# Replacements in a nanobody against urease subunit gamma

The target was urease subunit gamma: MRLTPSDQEKLLLSVAGMVARDRLARGVRLNHPEAVALLATWVLERARDGDASVEQLMDDGRRVLTREQLMDGIPELLDEVQVEATFPDGRKLVTLHHPVA

The starting nanobody, numbered sequentially along its chain, was: QVQLQESGGGLVQPGGSLRLSCAASGSLSSDNAMGWYRQVPGKERELVATITSDGSTHFADSARGRFTISRGNAKNTVYLQMNNLKPEDTAVYYCWSLDMDGNGLNTWGQGTQVTVSS

Computed backbone of the complex, before any changes:
């Protein structure tokens, strides 16, 4: 079985998200790439589950990470995270604006 | 949705001990983490300790060696045993949970005051 570059990127994002969530559970503060991976994978998983609209994900996205879970300076670097996700009814762009207060 | 209720805060002398309890109600997935953060007025909330559903624990440096964290039998309750308390431990202590398998969201309690003073 061969993995395309796109398949490799998706796998890496998925693994990065898993690592980031484990770090959160242990109280380890995330760096910038970990925070982005966690937010992106959270959107992708929620979209696939089909339980929430884009608007609901944008609102809930503000409760996925808190300042206390991030290294100093990272909240200010997370101005906008955009993820194209597949919902049961099609592909949609989810934009998390200022996901960390 | 998850709701958290803290109890056990109060006034204690330096060197004393206090045990905080937090009960979770609602839909918290079986794969989760719970724990405690604390906040002094005018400062950011800071980690004290966490415990995952599999029992793994993690502590801030300020708490290591003095505090322990545990779960009740049903795993919907978390306890923080605080020993050898110091005035700098004075803060509002917040119970925290993270749903790792469900909606992926953080939940916070209302907080309980711990005051260490002679």
């Amino acid at each position: 079985m061969r993995l395309t570059p796109s398949d490799q990127e998706k796998l890496l994002l998925s693994v990065a998200g898993m690592v980031a969530r484990d770090r959160l559970a242990r109280g380890v503060r995330l760096n910038h790439p970990e925070a982005v991976a966690l937010l992106a994978t959270w959107v992708l998983e929620r979209a696939r589950d089909g339980d929430a609209s884009v608007e609901q994900l944008m609102d809930d996205g503000r409760r996925v990470l808190t300042r206390e879970q991030l290294m100093d300076g990272i909240p200010e670097l997370l101005d906008e995270v955009q993820v194209e996700a597949t919902f049961p009814d099609g592909r949609k762009l989810v934009t998390l604006h200022h996901p960390v207060a | 949705q998850v709701q958290l209720q803290e109890s056990g805060g109060g006034l204690v002398q330096p060197g004393g001990s206090l045990r905080l309890s937090c009960a979770a109600s609602g839909s918290l997935s079986s794969d989760n983490a719970m724990g405690w953060y604390r906040q002094v007025p005018g400062k950011e909330r800071e980690l004290v300790a966490t415990i995952t559903s599999d029992g793994s624990t993690h502590f801030a440096d300020s708490a290591r060696g003095r505090f322990t964290i545990s779960r009740g039998n049903a795993k919907n309750t978390v306890y923080l045993q605080m020993n050898n308390l110091k005035p700098e431990d004075t803060a509002v202590y917040y119970c925290w949970s993270l749903d790792m398998d469900g909606n992926g969201l953080n939940t916070w309690g209302q907080g309980t005051q711990v005051t260490v003073s002679s």

All structures and binding effects here were computed rather than measured, and the predictions may be mistaken.

## Asn103Leu/Leu105Asp

The CDR3 mutant Asn103Leu/Leu105Asp was a poorer predicted binder than its parent, the starting design. Asn103 had made a backbone hydrogen bond to the target's Trp42, while Leu105 had rested against the target's Trp42, Asp60, Arg63 and Val64. The mutant could not be placed reliably. A carboxylate beside Asp60 and hydrophobic side chains seemed a likely problem, although the two replacements could not be separated.

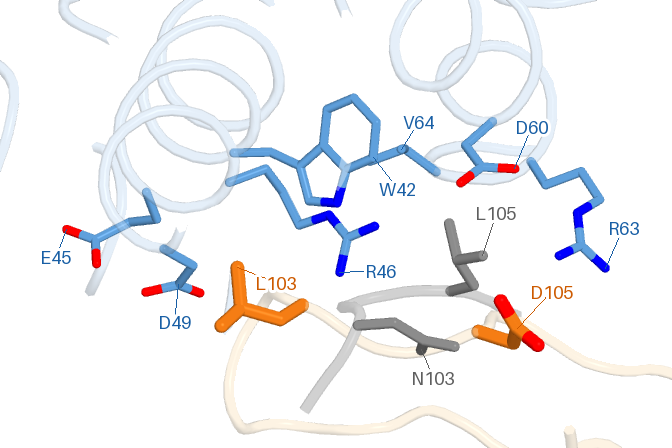
Asn103Leu/Leu105Asp is laid onto the parent's pose near the target's Trp42, Asp60, Arg63 and Val64, with old side chains gray, new ones orange and target residues blue. The close-ups each come from a single predicted structure, whose polar contacts are dashed; the text counts only contacts that most of the models share.

## Met100Trp/Leu105Lys

Predicted binding was reduced by Met100Trp/Leu105Lys, so the starting design remained the parent. Met100 in CDR3 had lain against the target's Ala25, and the mutant had no dependable pose. Tryptophan may have been too bulky there, or lysine may have suited the largely nonpolar surroundings of Leu105 poorly.

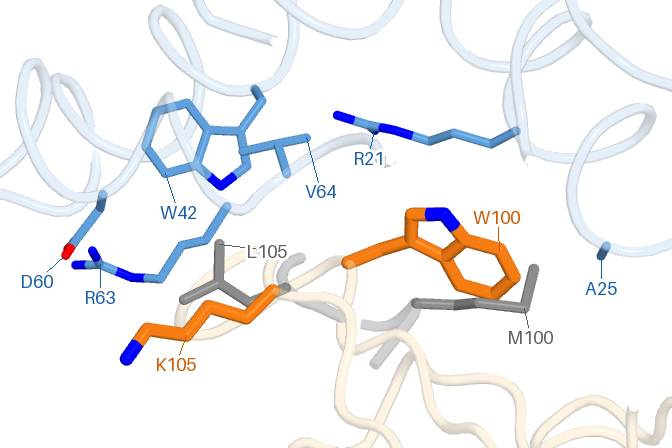
Met100Trp/Leu105Lys is shown with the target's Ala25, Trp42, Asp60 and Val64.

## Gly104Arg

Gly104Arg, also in CDR3, was expected to help, and this mutant became the parent. The glycine had only grazed the target's Arg21, Trp42 and Val64, and the arginine merely brushed its Asp60. The clearer change was next door, where the binder's Leu105 gained packing against the target's Arg21 and Leu38. Replacing a flexible glycine may have settled the loop and seated that leucine better.

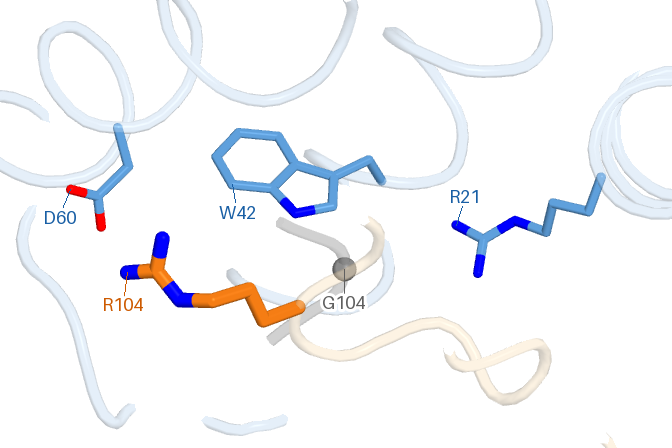
Gly104Arg is shown with the target's Arg21, Trp42 and Asp60.

## Asn103Pro

With Asn103Pro, predicted binding was essentially unchanged, and the parent was retained. Proline preserved the backbone hydrogen bond to the target's Trp42 and added packing against its Arg46. Meanwhile the binder's Met100 lost contact with the target's Asp22, and Leu105 with the target's Arg21, so gains and losses may have cancelled.

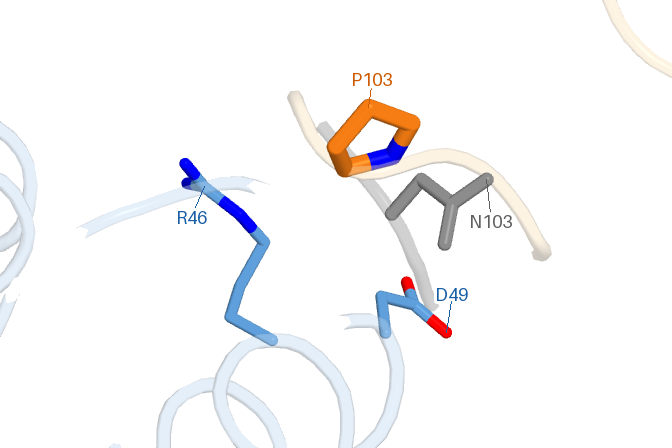
Asn103Pro is shown beside the target's Arg46 and Asp49.

## Thr52Val/Asn103Pro

Thr52Val/Asn103Pro gave a better predicted binder, and both replacements were carried forward. Val52 in CDR2 sat against the target's Ala25, as threonine had, and Pro103 kept the backbone bond to the target's Trp42. Since proline alone had been neutral, the gain probably came from valine or from the pairing. Exchanging a hydroxyl for a methyl plausibly suited the nonpolar alanine.

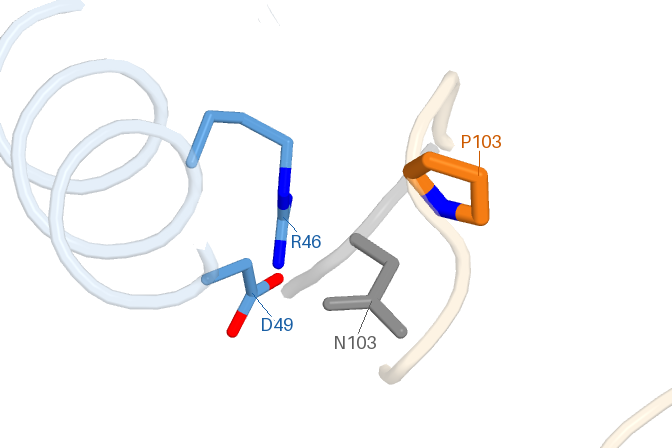
The Asn103Pro replacement of this mutant is shown with the target's Arg46 and Asp49.

## Leu105Gly

Leu105Gly was predicted to destabilize the complex and was dropped. Leucine had packed against the target's Arg21 and Leu38, whereas glycine made no lasting contact. The backbone hydrogen bond from the binder's Met100 to the target's Arg21 also disappeared. A substantial side chain at 105 apparently both covered this surface and supported the neighbouring loop.

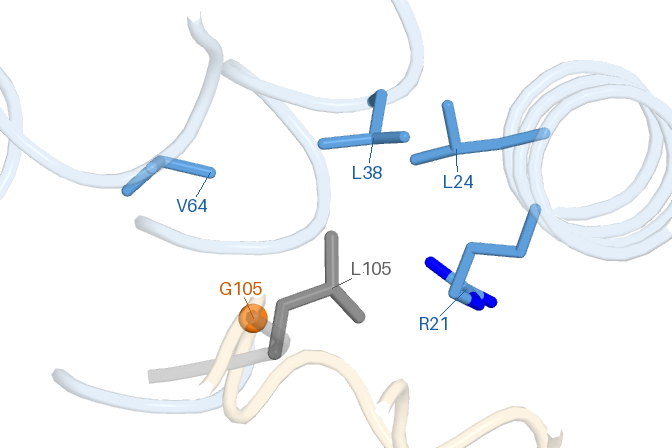
Leu105Gly is shown among the target's Arg21, Leu24, Leu38 and Val64.

## Gly102Asn

Gly102Asn was expected to hurt badly, and glycine stayed. This CDR3 residue had no persistent contact with the target, yet the mutant yielded no credible pose. The contacts did not explain the result; perhaps the loop needed glycine's backbone freedom or lacked room for a side chain.

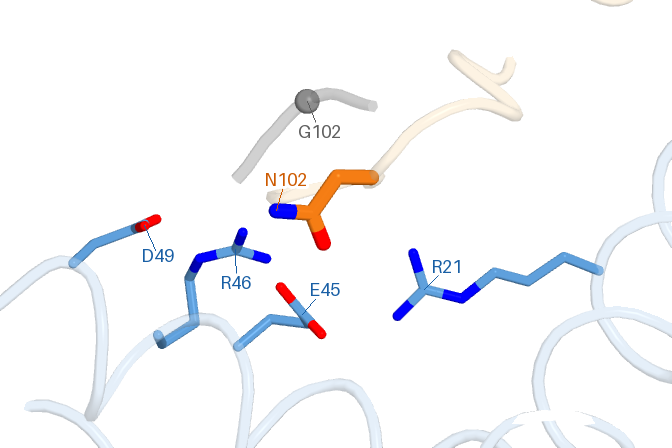
Gly102Asn is laid onto the parent's pose near the target's Arg21, Glu45, Arg46 and Asp49.

## Trp96Ala

The Trp96Ala mutant was expected to be a much weaker binder and was set aside. Trp96, at the base of CDR3, had only skimmed the target's Leu24, Ala25 and Gln69, but with alanine the complex could not be modelled with confidence. So large an effect from such light contact suggested that the indole helped support the binder's own loop.

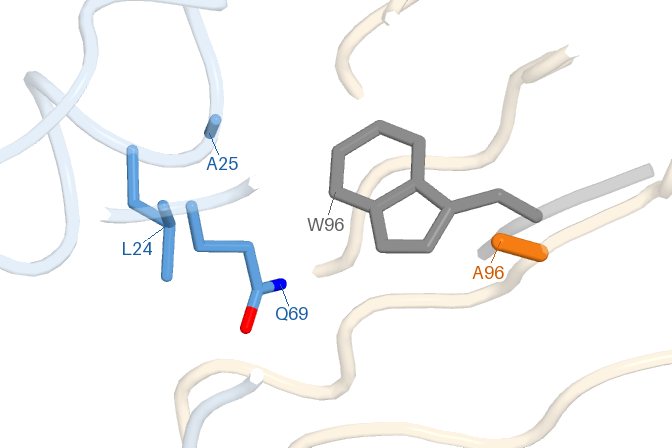
Trp96Ala is shown with the target's Leu24, Ala25 and Gln69.

## Asn106Leu

Predicted binding fell sharply with Asn106Leu, which was not kept. The amide of Asn106 in CDR3 had hydrogen-bonded to the target's Val64 backbone and to its Gln69. Leucine is similar in size but its side chain can make neither bond, which probably explained why no reliable pose emerged.

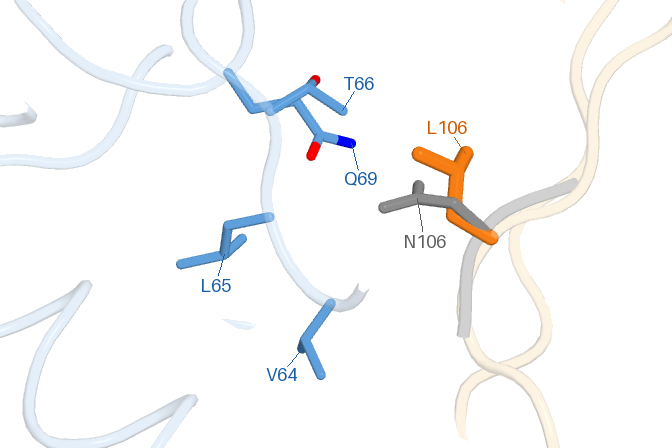
Asn106Leu is laid onto the parent's pose beside the target's Val64, Leu65, Thr66 and Gln69.

## Ala33Val

Ala33Val in CDR1 made a poorer predicted binder, so alanine was retained. Both residues touched the target's Ala25, but with valine the binder's Val52 lost its contact with that same alanine, and framework Tyr37 came away from the target's Glu68. The branched side chain may have wedged a close-fitting surface apart.

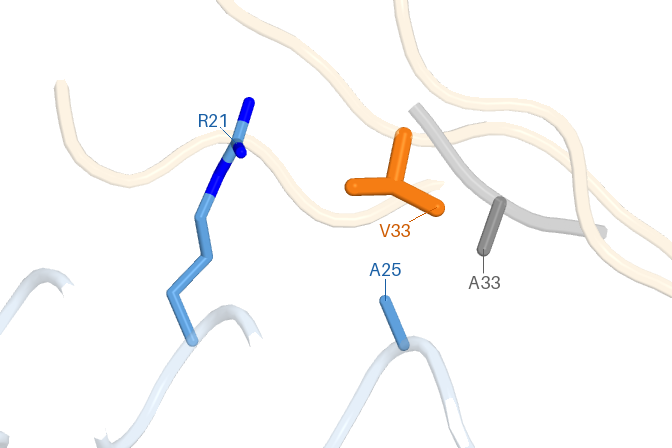
Ala33Val is shown with the target's Arg21 and Ala25.

## Leu98Gln/Arg104Gln

Leu98Gln/Arg104Gln was expected to hurt, and the parent stood. Gln98 in CDR3 kept leucine's packing on the target's Leu24 and Ala25 and added hydrogen bonds to the backbone of its Arg21 and Ala25. Neither arginine nor glutamine at 104 held a steady contact. The binder also gained a salt bridge from Asp54 and a hydrogen bond from Ser56, both to the target's Arg26, and a backbone bond from Gly102 to the target's Arg21.

These added contacts did not account for the outcome. Burying a polar amide may have cost more than its bonds repaid, or Arg104 may have mattered indirectly.

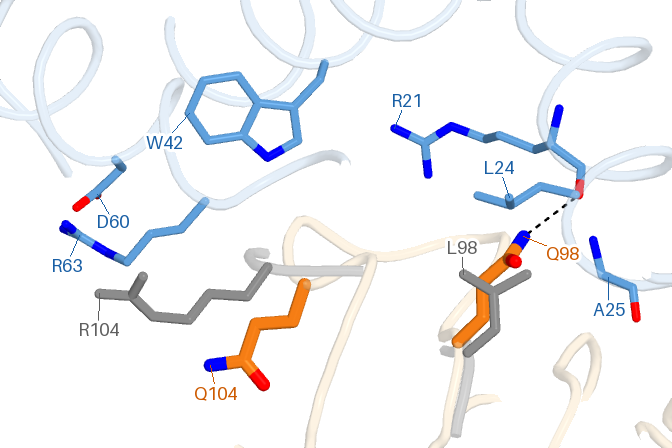
Leu98Gln/Arg104Gln is shown with the target's Arg21, Leu24, Ala25, Asp60 and Arg63.

## Val52Ile/Leu98Arg

Val52Ile/Leu98Arg was predicted to destabilize the complex severely and went no further. Val52 and Leu98 had both rested on the target's Ala25, with Leu98 also covering its Leu24, and the mutant had no trustworthy pose. Arginine would have brought a positive charge onto a nonpolar patch near the target's Arg21, though crowding by isoleucine could also have contributed.

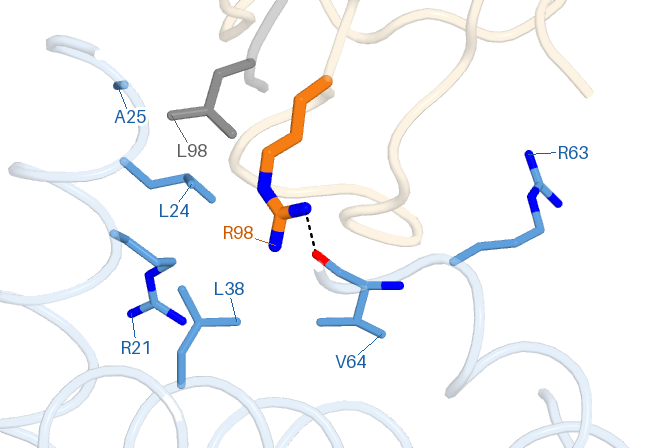
The Leu98Arg replacement is shown with the target's Arg21, Leu24, Ala25 and Leu38.

## Leu98Phe/Leu105Tyr

Predicted binding improved with Leu98Phe/Leu105Tyr, which became the new parent. Phe98 kept the contacts with the target's Leu24 and Ala25 and extended to its Arg21. Tyr105 retained the target's Arg21 and Leu38 and reached its Trp42 and Val64 as well. In CDR2, Asp54 gained a salt bridge and Ser56 a hydrogen bond to the target's Arg26. The aromatic rings probably filled the space against the target's helices more completely, although this mutant could not apportion the credit.

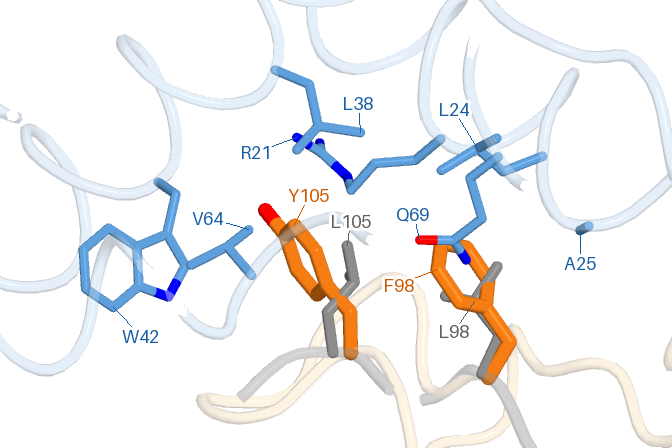
Leu98Phe/Leu105Tyr is shown against the target's Arg21, Leu24, Ala25, Leu38, Trp42 and Val64.

## Pro103Trp

Pro103Trp was expected to give a stronger binder and was adopted. Proline had offered a backbone bond to the target's Trp42 and packing on its Arg46. Tryptophan kept both, added a backbone bond to Arg46, reached the target's Ala52 and Leu57, and hydrogen-bonded to its Asp60. An indole, with a broad nonpolar face and an NH donor, seemed well matched to this mixed site. The gain came despite the loss of the backbone bond between the binder's Met100 and the target's Arg21.

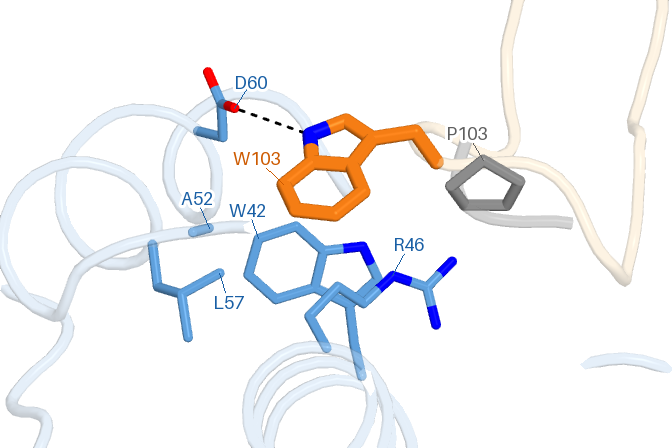
Pro103Trp is shown with the target's Trp42, Arg46, Ala52, Leu57 and Asp60.

## Phe98Leu

The reversion Phe98Leu produced a far poorer predicted binder, so phenylalanine stayed. Leucine still covered the target's Leu24 and Ala25 but no longer reached its Arg21. This single replacement showed that Phe98 mattered in its own right in this parent, probably because its ring spanned more of that helix.

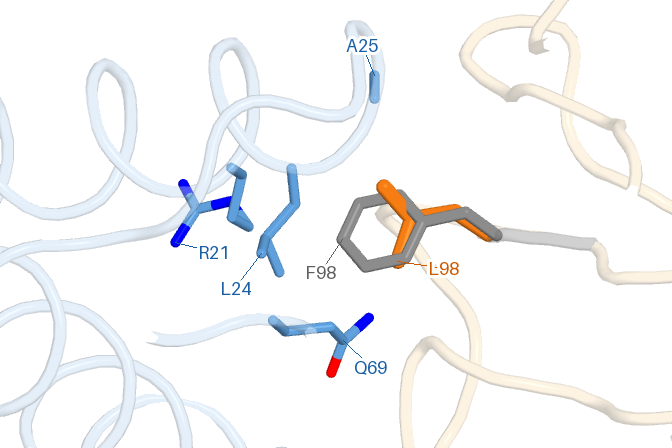
Phe98Leu is shown with the target's Arg21, Leu24, Ala25 and Gln69.

## Phe98Leu/Trp103Pro

Phe98Leu/Trp103Pro greatly reduced predicted binding and was discarded. Leu98 again fell short of the target's Arg21. Pro103 kept the backbone bonds to the target's Trp42 and Arg46 but lost the indole's packing and its bond to Asp60. The binder's Tyr105 picked up the target's Leu24, but Thr50 and Trp96 lost their hold on the target's Ala25, and Gly102 its backbone bond to the target's Arg46. Since Phe98Leu alone had been very costly, proline's share was uncertain.

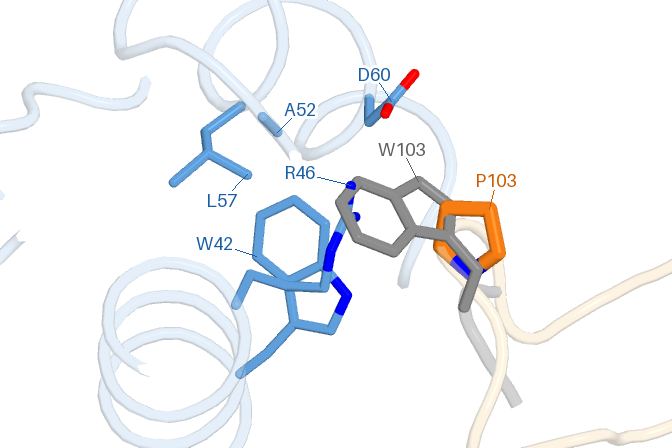
The Trp103Pro replacement is shown with the target's Trp42, Arg46, Ala52, Leu57 and Asp60.

## Phe98Leu/Tyr105Gly

Phe98Leu/Tyr105Gly was expected to weaken binding greatly, and the parent was kept. Both rings had leaned on the target's Arg21, and together they had covered its Leu24, Ala25, Leu38, Trp42 and Val64. Without them no convincing pose was found, consistent with the earlier losses from leucine at 98 and glycine at 105.

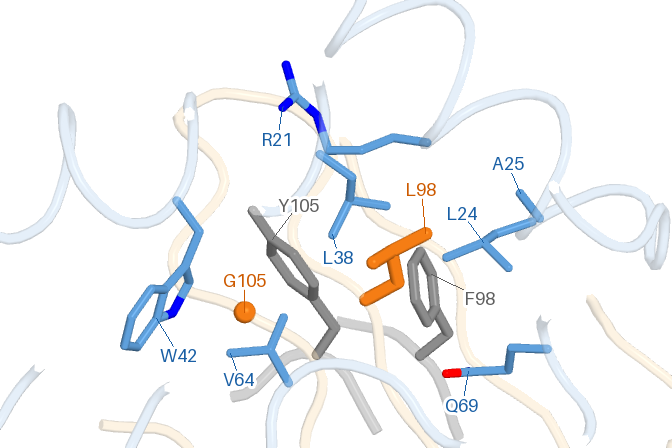
Phe98Leu/Tyr105Gly is shown with the target's Arg21, Leu24, Ala25, Leu38, Trp42 and Val64.

## Asp54Ile/Asn106Asp

Asp54Ile/Asn106Asp was predicted to destabilize the complex strongly and was not taken forward. The mutant's placement was uncertain, but isoleucine could not have kept Asp54's salt bridge to the target's Arg26. Aspartate at 106 lacked the amide donor that Asn106 presumably offered to the target's Val64 backbone, and might also have disturbed the bond to its Gln69. Either replacement could have been responsible.

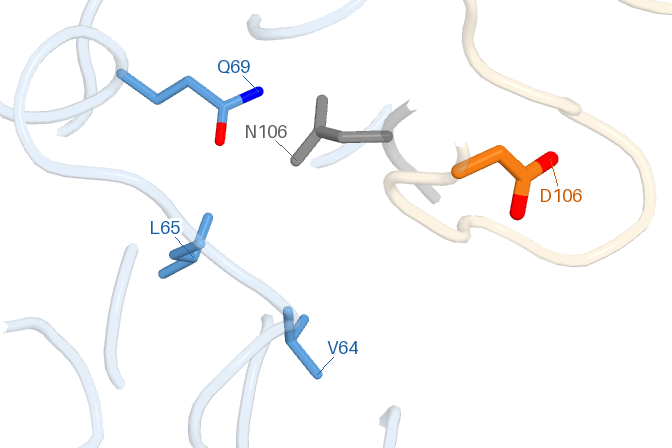
The Asn106Asp replacement is laid onto the parent's pose near the target's Val64, Leu65 and Gln69.

## The resulting design

The best design carried Thr52Val/Leu98Phe/Asn103Trp/Gly104Arg/Leu105Tyr. It was a far better predicted binder than the start, although its interface was modelled with only moderate confidence.

Its sequence was: QVQLQESGGGLVQPGGSLRLSCAASGSLSSDNAMGWYRQVPGKERELVATIVSDGSTHFADSARGRFTISRGNAKNTVYLQMNNLKPEDTAVYYCWSFDMDGWRYNTWGQGTQVTVSS

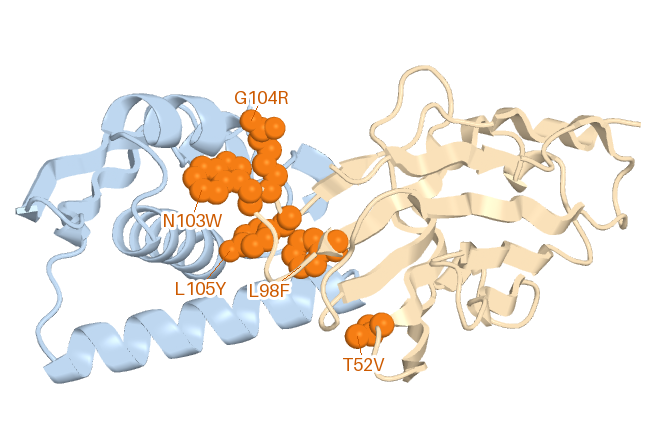
The whole final complex is shown with the target pale blue, the binder pale orange and side chains that differ from the start as orange spheres.

## What this target wants from a binder

The predictions favored aromatic side chains in CDR3: Phe98 across the target's Arg21, Leu24 and Ala25, Trp103 among its Arg46, Ala52, Leu57 and Asp60, and Tyr105 against its Arg21, Leu38, Trp42 and Val64. Around the target's Ala25 they favored a close nonpolar fit from the binder's Ala33 and probably Val52.

Among polar residues, they favored the amide of Asn106 facing the target's Val64 backbone and Gln69, and arginine over glycine at 104, which finally formed a salt bridge with the target's Asp60 despite lying near its Arg63. The final model also paired the binder's Asp54, Ser56 and His58 with the target's Arg26, and framework Glu44 and Arg45 with the target's Arg67 and Glu68, though none of these was tested alone.

The predictions argued against shrinking the binder's Trp96, Phe98 or residue 105, enlarging Ala33 or Gly102, and removing the amide at 106. Charges at 98 or 105, and glutamine at 98, also looked unfavorable, but that evidence came only from double mutants.